# Mutants of a helical minibinder against phenylpropionate dioxygenase

The target was phenylpropionate dioxygenase from Paracoccus.

Target sequence: MTPEEITDFVYDEAWMLDQGQYHDWLDLWLPDAIYWMPLNWNQQDPINETSLLYEDNFMLRLRVERLHGARTFSQKPKSRCHHLLNRPRIEEISDDEARAVTQMHYIETRLDEQMLLALTVRHHLKRVEGRIMIAGKRVDILNCDAAFGNIQLLP

Starting binder sequence: QISKWIRKIIEFIIKIIKKIRKALEKLVDFLEKKEEKLEKKRKKGKDEDVEEDLEAIEFMLKIIYKISRILLHIILILEKILKQQ

Predicted starting complex, target first:
């Protein structure tokens, strides 16, 4: 991978999420990849402490299907989100694997309520059959131990 | 330091749990297809019980999500036990 490919991937992922392109986003994920949002920013593994989110491919698919689901027009107004990202910092890079860290501001809004989160997002990326795919994603929230609202979408 | 036969039992339990999660995946596919058909009926104004059925499907999907999360956590614990040896 090149630094440009990694940067474009991270920006394109955030764009897909902001545009509600959740099935396109889901296709970025390797089957064994984990989306992890730990409760504490320094948490080393998901076993001994509660996570805000710890989801494999099946659970991400279920979450996406509920965001896309058939009850959209007959239910409460949907949440919307916006990611504002810094340039990813590349920690590791090879021909077919990379690890990057991106600082983000994430806004989620529904009706008159809004929530701003400061995130440090860690991507583990692999090239498989010419495509860059997510092998893992970790989202650390600056004030994760005193979260003020419910996250309804996908940071 | 668990014995060899206990290790085999743990591996068998993990295999069963993964099969259960696969069956839940298929159940989700079925429920989502059913939900899609019910939404079409609602748009046509047919079948007065459509809203109750849609609410039941949503509830079942929430339960399946919670079960799937618990099962994933159990797999992580069991795999950690296997690695400690």
């Amino acid at each position: 991978m090149t630094p440009e490919e990694i940067t474009d991937f991270v920006y394109d992922e955030a764009w897909m999420l902001d545009q509600g392109q959740y099935h396109d986003w889901l296709d970025l994920w390797l089957p064994d990849a984990i989306y992890w949002m730990p409760l504490n920013w320094n948490q080393q593994d998901p076993i001994n402490e509660t996570s805000l989110l710890y989801e494999d491919n099946f659970m991400l698919r279920l979450r996406v299907e509920r965001l896309h689901g058939a009850r959209t027009f007959s239910q409460k107004p949907k949440s919307r989100c916006h990611h504002l990202l810094n340039r990813p910092r590349i920690e590791e890079i090879s021909d077919d694997e990379a690890r990057a860290v991106t600082q983000m501001h994430y806004i989620e809004t529904r009706l008159d309520e809004q929530m701003l989160l400061a995130l440090t997002v860690r991507h583990h990326l692999k090239r498989v059959e010419g495509r860059i795919m997510i092998a893992g994603k970790r989202v650390d929230i600056l004030n994760c131990d005193a979260a003020f609202g419910n996250i309804q979408l996908l940071p | 330091q668990i014995s060899k036969w206990i290790r085999k039992i743990i591996e068998f339990i993990i295999k069963i749990i993964k099969k259960i999660r696969k069956a839940l995946e298929k159940l989700v596919d079925f429920l989502e297809k059913k939900e899609e058909k019910l939404e079409k009926k609602r748009k046509k104004g047919k079948d007065e019980d459509v809203e109750e059925d849609l609410e039941a499907i949503e509830f079942m999907l929430k339960i399946i999500y919670k079960i799937s999360r618990i099962l994933l956590h159990i797999i992580l614990i069991l795999e950690k036990i296997l690695k400690q040896q």

All structures were computed, and every statement about binding is a prediction drawn from a modelled interface, not a measurement.

1. The first mutant combined E25->Q in binder helix 1 with R69->A in helix 2. E25 had rested against target F58, while R69 had hydrogen-bonded to the backbone of target Y54 and lain against Y54 and M59. The predicted verdict was neutral, and the starting design remained the baseline. Q25 still met F58, but A69 reached only M59. New contacts, including a salt bridge from binder E32 to target R66, may have offset the loss.

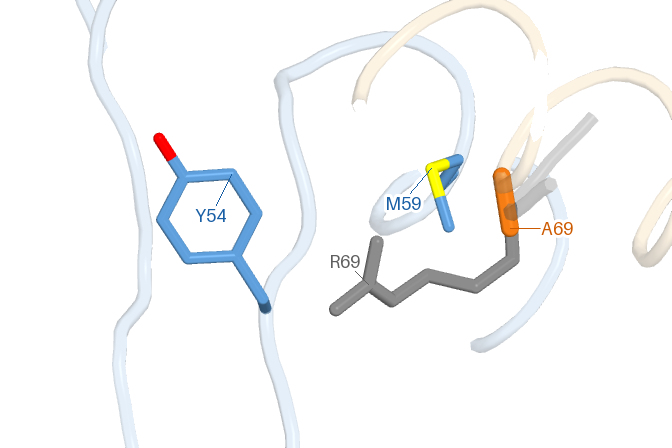
R69->A is shown beside target Y54 and M59, with the old side chain gray, the new one orange and target residues blue. Only one of the repeated predictions is pictured each time, with dashes for its possible hydrogen bonds; a bond that most other predictions lack is treated as absent in the text.

2. E35->Q removed the charge from a helix 1 residue that had formed a salt bridge with target R66 and touched A70. The predicted effect on binding was detrimental, and the mutation was dropped. Q35 held no lasting contact with the target. Glutamine is close to glutamate in size, so the missing negative charge was the likely cause.

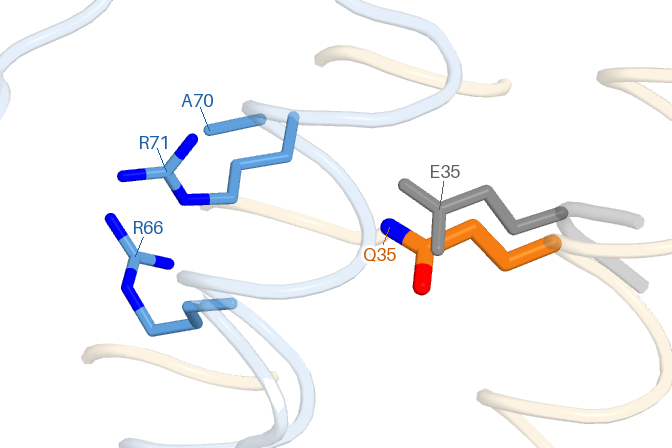
E35->Q is shown with target R66, A70 and R71.

3. L61->F enlarged a helix 2 side chain that had leaned on target R66. The predicted outcome was a gain of affinity, and this mutant became the baseline. F61 kept the contact with R66 and also reached target L62. The broader ring probably covered more of the nonpolar surface offered by the leucine and the arginine's hydrocarbon stem.

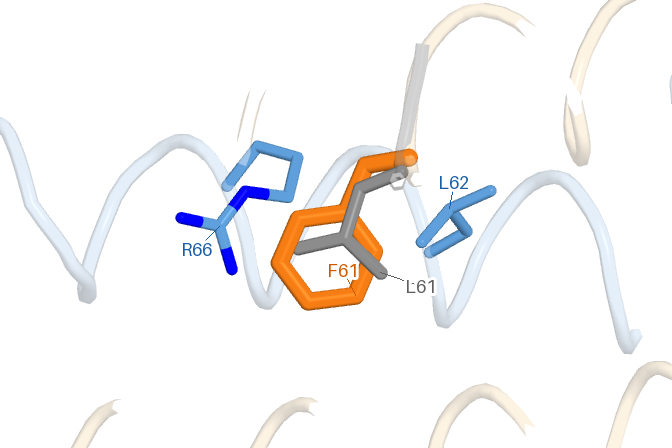
L61->F is shown with target L62 and R66.

4. K43->F replaced a helix 1 lysine that had lain against target F73. In modelled binding, it was neither a gain nor a loss, and it was not kept. F43 also met F73, as now did binder K40, while a salt bridge that the baseline had formed between binder E25 and target R61 disappeared. Pairing aromatic rings here brought no evident advantage.

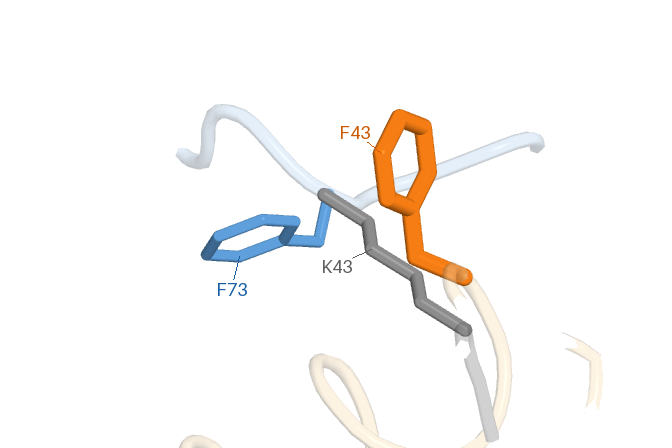
K43->F is shown with target F73, the old binder overlaid on the new pose.

5. E25->R in helix 1 was paired with I64->F in helix 2. E25 had touched target F58 and bridged to R61, whereas I64 had only grazed F58. Against the baseline, predicted binding was judged far worse, and both mutations were discarded. R25 stayed on F58 but brought a positive charge close to target R61, and F64 found no stable partner. Repulsion was a plausible cause, although poor accommodation of the new ring could also have contributed.

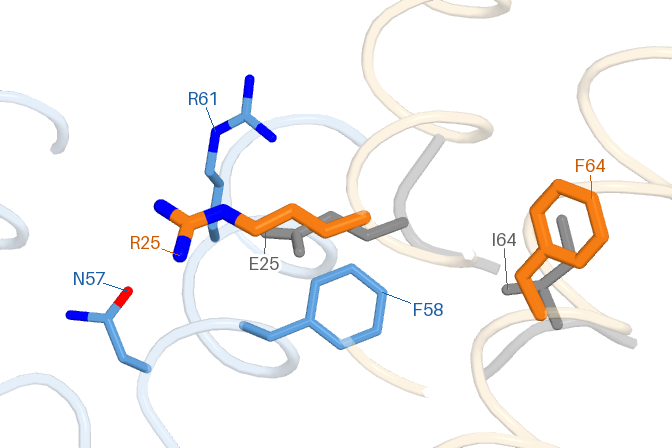
E25->R and I64->F are shown with target N57, F58 and R61.

6. D29->E in helix 1 accompanied Y65->G in helix 2. D29 had made no persistent contact, but Y65 had hydrogen-bonded to target E55 and R63 and nestled against E55, M59 and L62. The mutant was predicted to be a much weaker binder and was rejected. E29 remained unengaged, G65 only brushed M59 and L62, and binder E35 lost its bridge to target R66. Removing the tyrosine probably did most of the damage, especially as glycine also destabilizes helices, but this pair could not separate the mutations.

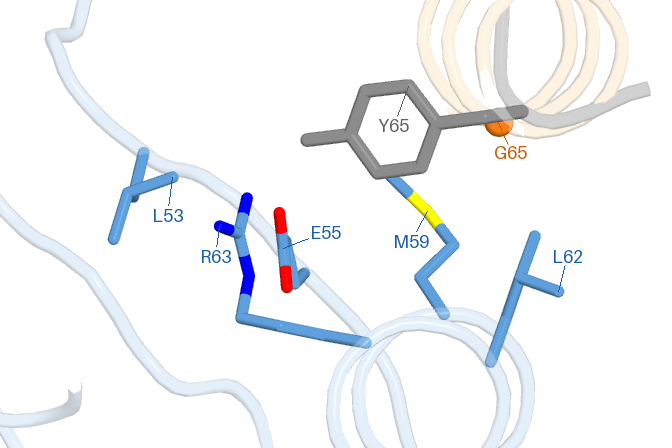
Y65->G is shown with target L53, E55, M59, L62 and R63.

7. E39->I put a branched hydrophobic residue in helix 1, where the glutamate had touched target F73. The computed verdict was neutral, leaving the baseline unchanged. I39 made no sustained contact, and the bridge from binder E25 to target R61 was absent. Neither lost interaction appeared to matter much.

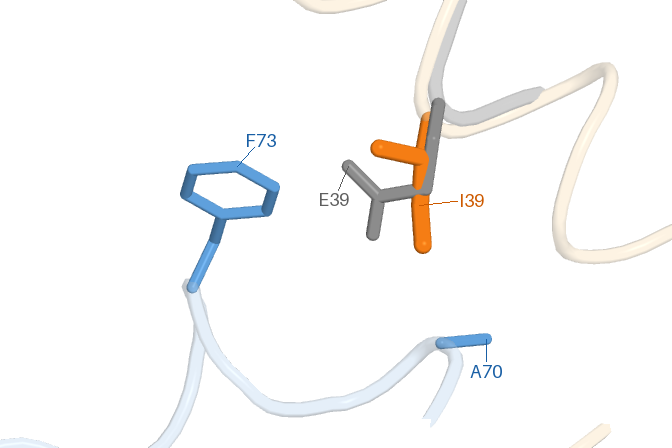
E39->I is shown with target A70 and F73.

8. R42->V shortened a helix 1 residue that had hydrogen-bonded to the backbone of target F73. The effect on predicted binding was negligible, and the valine was not retained. V42 rested against F73, while binder E39 lost that contact and binder E25 parted from target R61. A nonpolar contact may have roughly replaced the hydrogen bond.

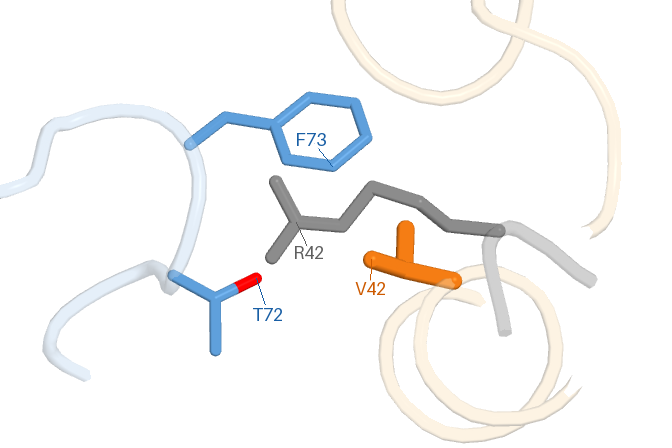
R42->V is shown with target T72 and F73.

9. L76->R introduced a charge into helix 2, where the leucine had sat against target I47 and Y54. A loss of affinity was predicted, and the baseline stood. R76 kept those neighbours, reached target I34 and hydrogen-bonded to Y54, while the bridge from binder E25 to target R61 again disappeared. The added contacts probably failed to repay the cost of drawing a charged group out of water into a largely hydrophobic patch.

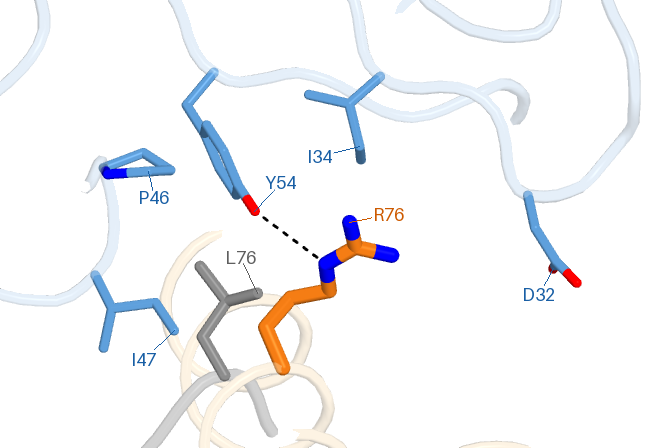
L76->R is shown with target D32, I34, P46, I47 and Y54.

10. E32->M and R42->W were made together in helix 1. E32 had pressed against the like-charged target E65, and R42 had bonded to the backbone of target F73. In predicted binding, the pair improved on the baseline, and both mutations were carried forward alongside F61. M32 touched E65 without the repulsion, and W42 lay against F73. Binder E35 gained a salt bridge to target R71, and binder K43 and E51 met target T72 and F73 respectively, though the bridge from binder E25 was lost. Charge relief and aromatic packing were both plausible explanations, and neither mutation was tested alone.

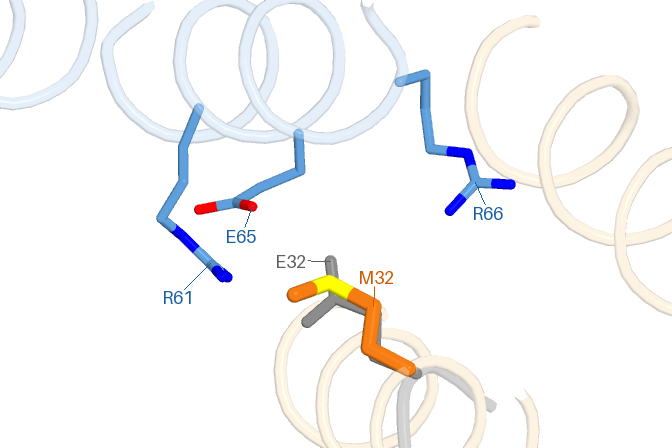
E32->M is shown with target R61, E65 and R66.

11. E25->Q was now tested by itself, at a helix 1 position that rested on target F58. Its modelled binding was judged equivalent to that of the new baseline, which was retained. Q25 preserved the contact, suggesting that F58 relied on the side chain's hydrocarbon portion and did not need its charge.

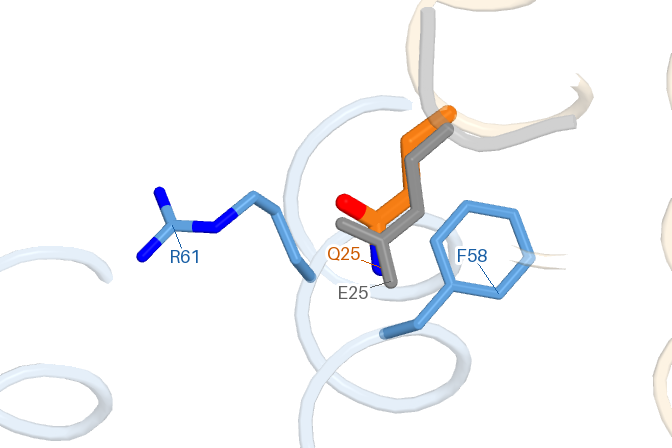
E25->Q is shown with target F58 and R61.

12. D29->E lengthened an acidic residue in helix 1, and E58->D shortened one in helix 2. In this baseline they had formed salt bridges with target R61 and R66 respectively. The mutant was expected to bind about equally well and was not adopted. D58 held on to R66, but E29 lost R61, and binder K43 left target T72. The bridge to R61 therefore seemed dispensable, and the tolerance of E29 pointed further to Y65->G as the culprit in mutant 6.

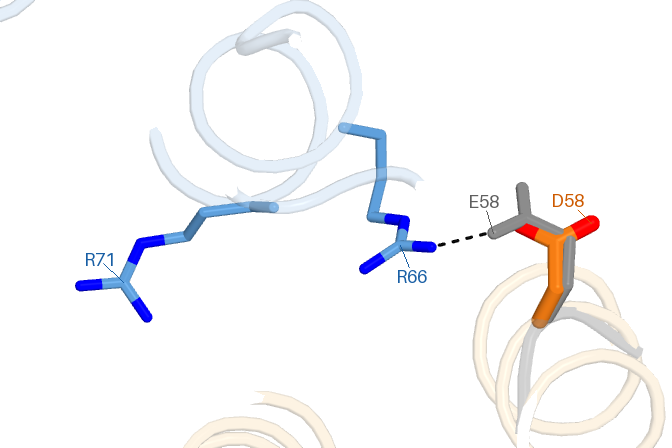
E58->D is shown with target R66 and R71.

13. L72->F and K80->Q both altered helix 2. L72 had contacted target Y54 and D56, while K80 had bridged to target D45 and touched I47. The predicted verdict was neutral, so neither was kept. F72 additionally reached target I34 and M59, but binder R69 no longer lay against Y54, and Q80 retained only I47. The larger ring may have redistributed the packing without improving it.

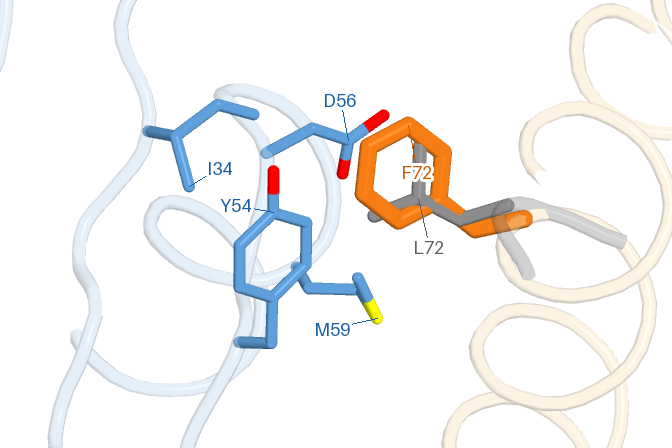
L72->F is shown with target I34, Y54, D56 and M59.

14. K80->Q alone neutralized the helix 2 lysine that had paired with target D45 and touched I47. The computed effect on binding was neutral, and the baseline stayed. Q80 kept I47 and gave up the salt bridge, which was probably worth little at the edge of the interface. This also suggested that K80->Q had not masked a benefit from L72->F.

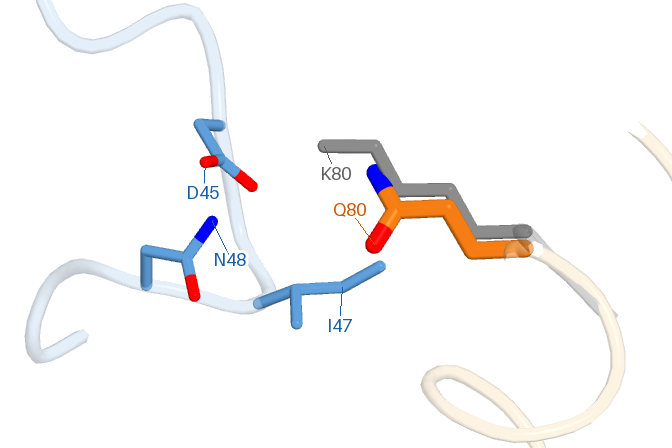
K80->Q is shown with target D45, I47 and N48.

15. E58->D alone shortened the helix 2 partner of target R66. The prediction was essentially no change in affinity, and the glutamate was retained. D58 still formed the salt bridge, perhaps because the flexible arginine could reach either acid.

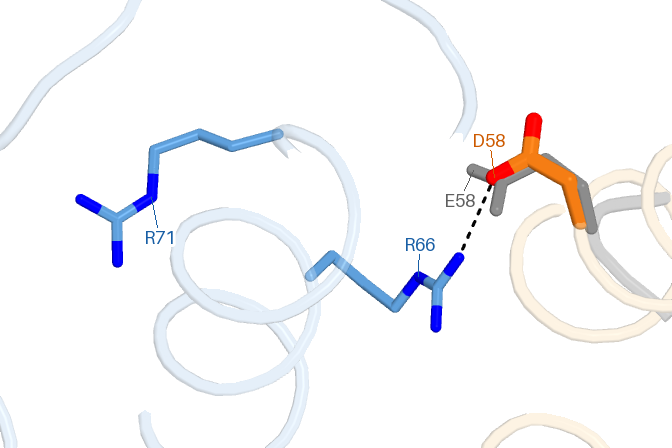
E58->D is shown with target R66 and R71.

16. Q85->N changed the last residue of the binder's tail, which had no regular contact with the target. In predicted binding, it was level with the baseline and was set aside. N85 was just as uninvolved, consistent with a conservative change away from the interface.

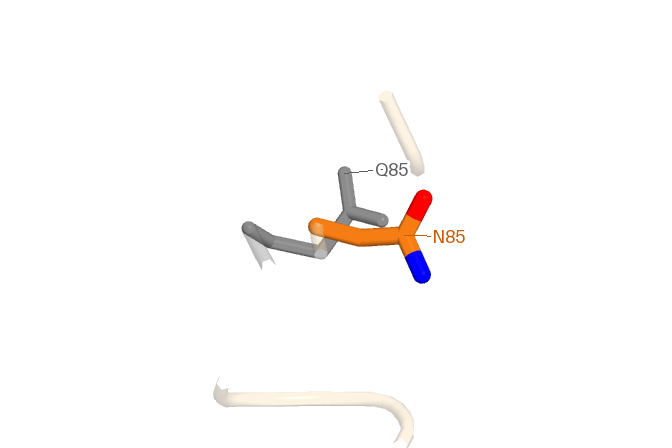
Q85->N is shown, with no target residue near enough to be drawn.

17. E35->P placed proline in helix 1, where the glutamate had bridged to target R66 and R71 and lain along R71. Its predicted binding was judged worse, and it was rejected. P35 merely skimmed target F73, which exchanged binder E51 and L54 for L38 and V50 as neighbours. As with E35->Q, the lost charge was a likely cause, and proline may also have distorted the helix.

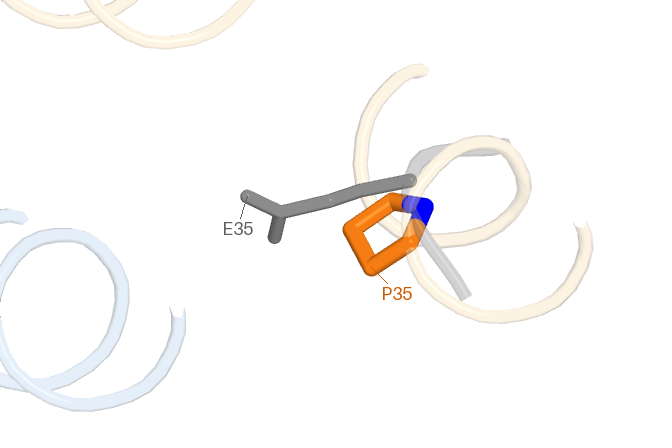
E35->P is shown with the old binder overlaid on the new pose and no target residue near enough to be drawn.

18. E51->R reversed the charge of a helix 2 residue that had touched target F73. The mutant was predicted to be about as effective a binder as the baseline, which remained in place. R51 made only glancing contact with F73, and binder E35 lost target R71 while keeping R66. Of those arginines, R66 thus appeared the more important partner.

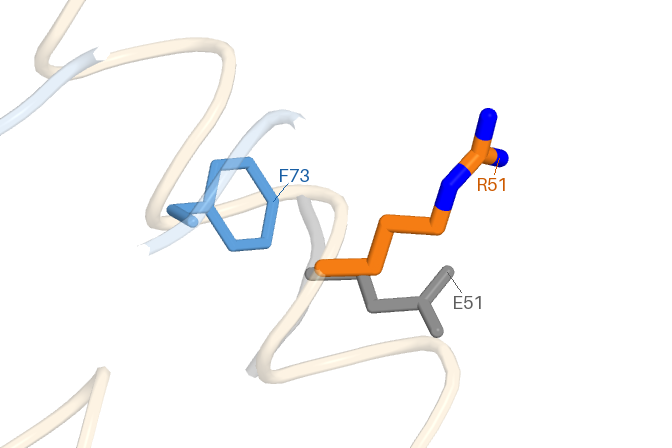
E51->R is shown with target F73.

19. Y65->E replaced the helix 2 tyrosine that had hydrogen-bonded to target E55 and R63 and fitted against E55, M59 and L62. The predicted verdict was unfavorable, and the mutation was discarded. The new glutamate still touched M59 and L62 but made no hydrogen bonds to the target. Binder E35 also lost its salt bridges and came near the like-charged target E65. Together with the glycine mutant, this suggested that the site needed tyrosine's combination of a broad ring and a hydroxyl group.

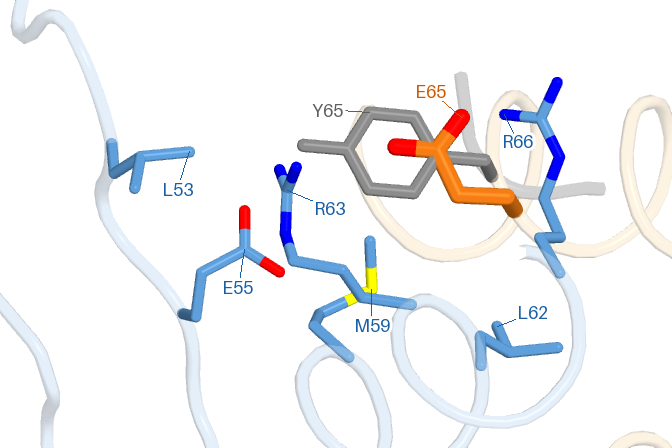
Y65->E is shown with target L53, E55, M59, L62, R63 and R66.

The best design overall was mutant 10, which carried E32->M, R42->W and L61->F. It was predicted to bind better than the starting design, with a confidently modelled interface.

Final binder sequence: QISKWIRKIIEFIIKIIKKIRKALEKLVDFLMKKEEKLEKKWKKGKDEDVEEDLEAIEFMFKIIYKISRILLHIILILEKILKQQ

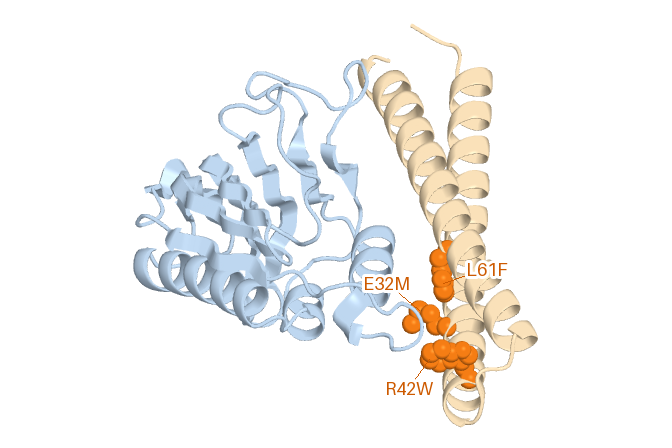
The whole final complex is shown with the target pale blue, the binder pale orange and the side chains that differ from the start as orange spheres.

For this target, the predictions favored aromatic side chains against the helix bearing M59, L62 and R66: tyrosine at binder position 65, with hydrogen bonds to target E55 and R63, and phenylalanine at binder position 61. They also favored glutamate at binder position 35, paired with target R66, and leucine over arginine at binder position 76, against target I47 and Y54. Either acid served at binder position 58. Methionine at binder position 32, beside target E65, and tryptophan at 42, on target F73, were favored as a pair.

The changes to avoid, on these predictions, were removing the charge at binder position 35, replacing binder Y65 with a tiny or acidic residue, putting a charge at position 76, and combining arginine at 25 with phenylalanine at 64. Salt bridges to target D45 and R61 appeared optional, and extra contacts alone did not ensure better predicted binding.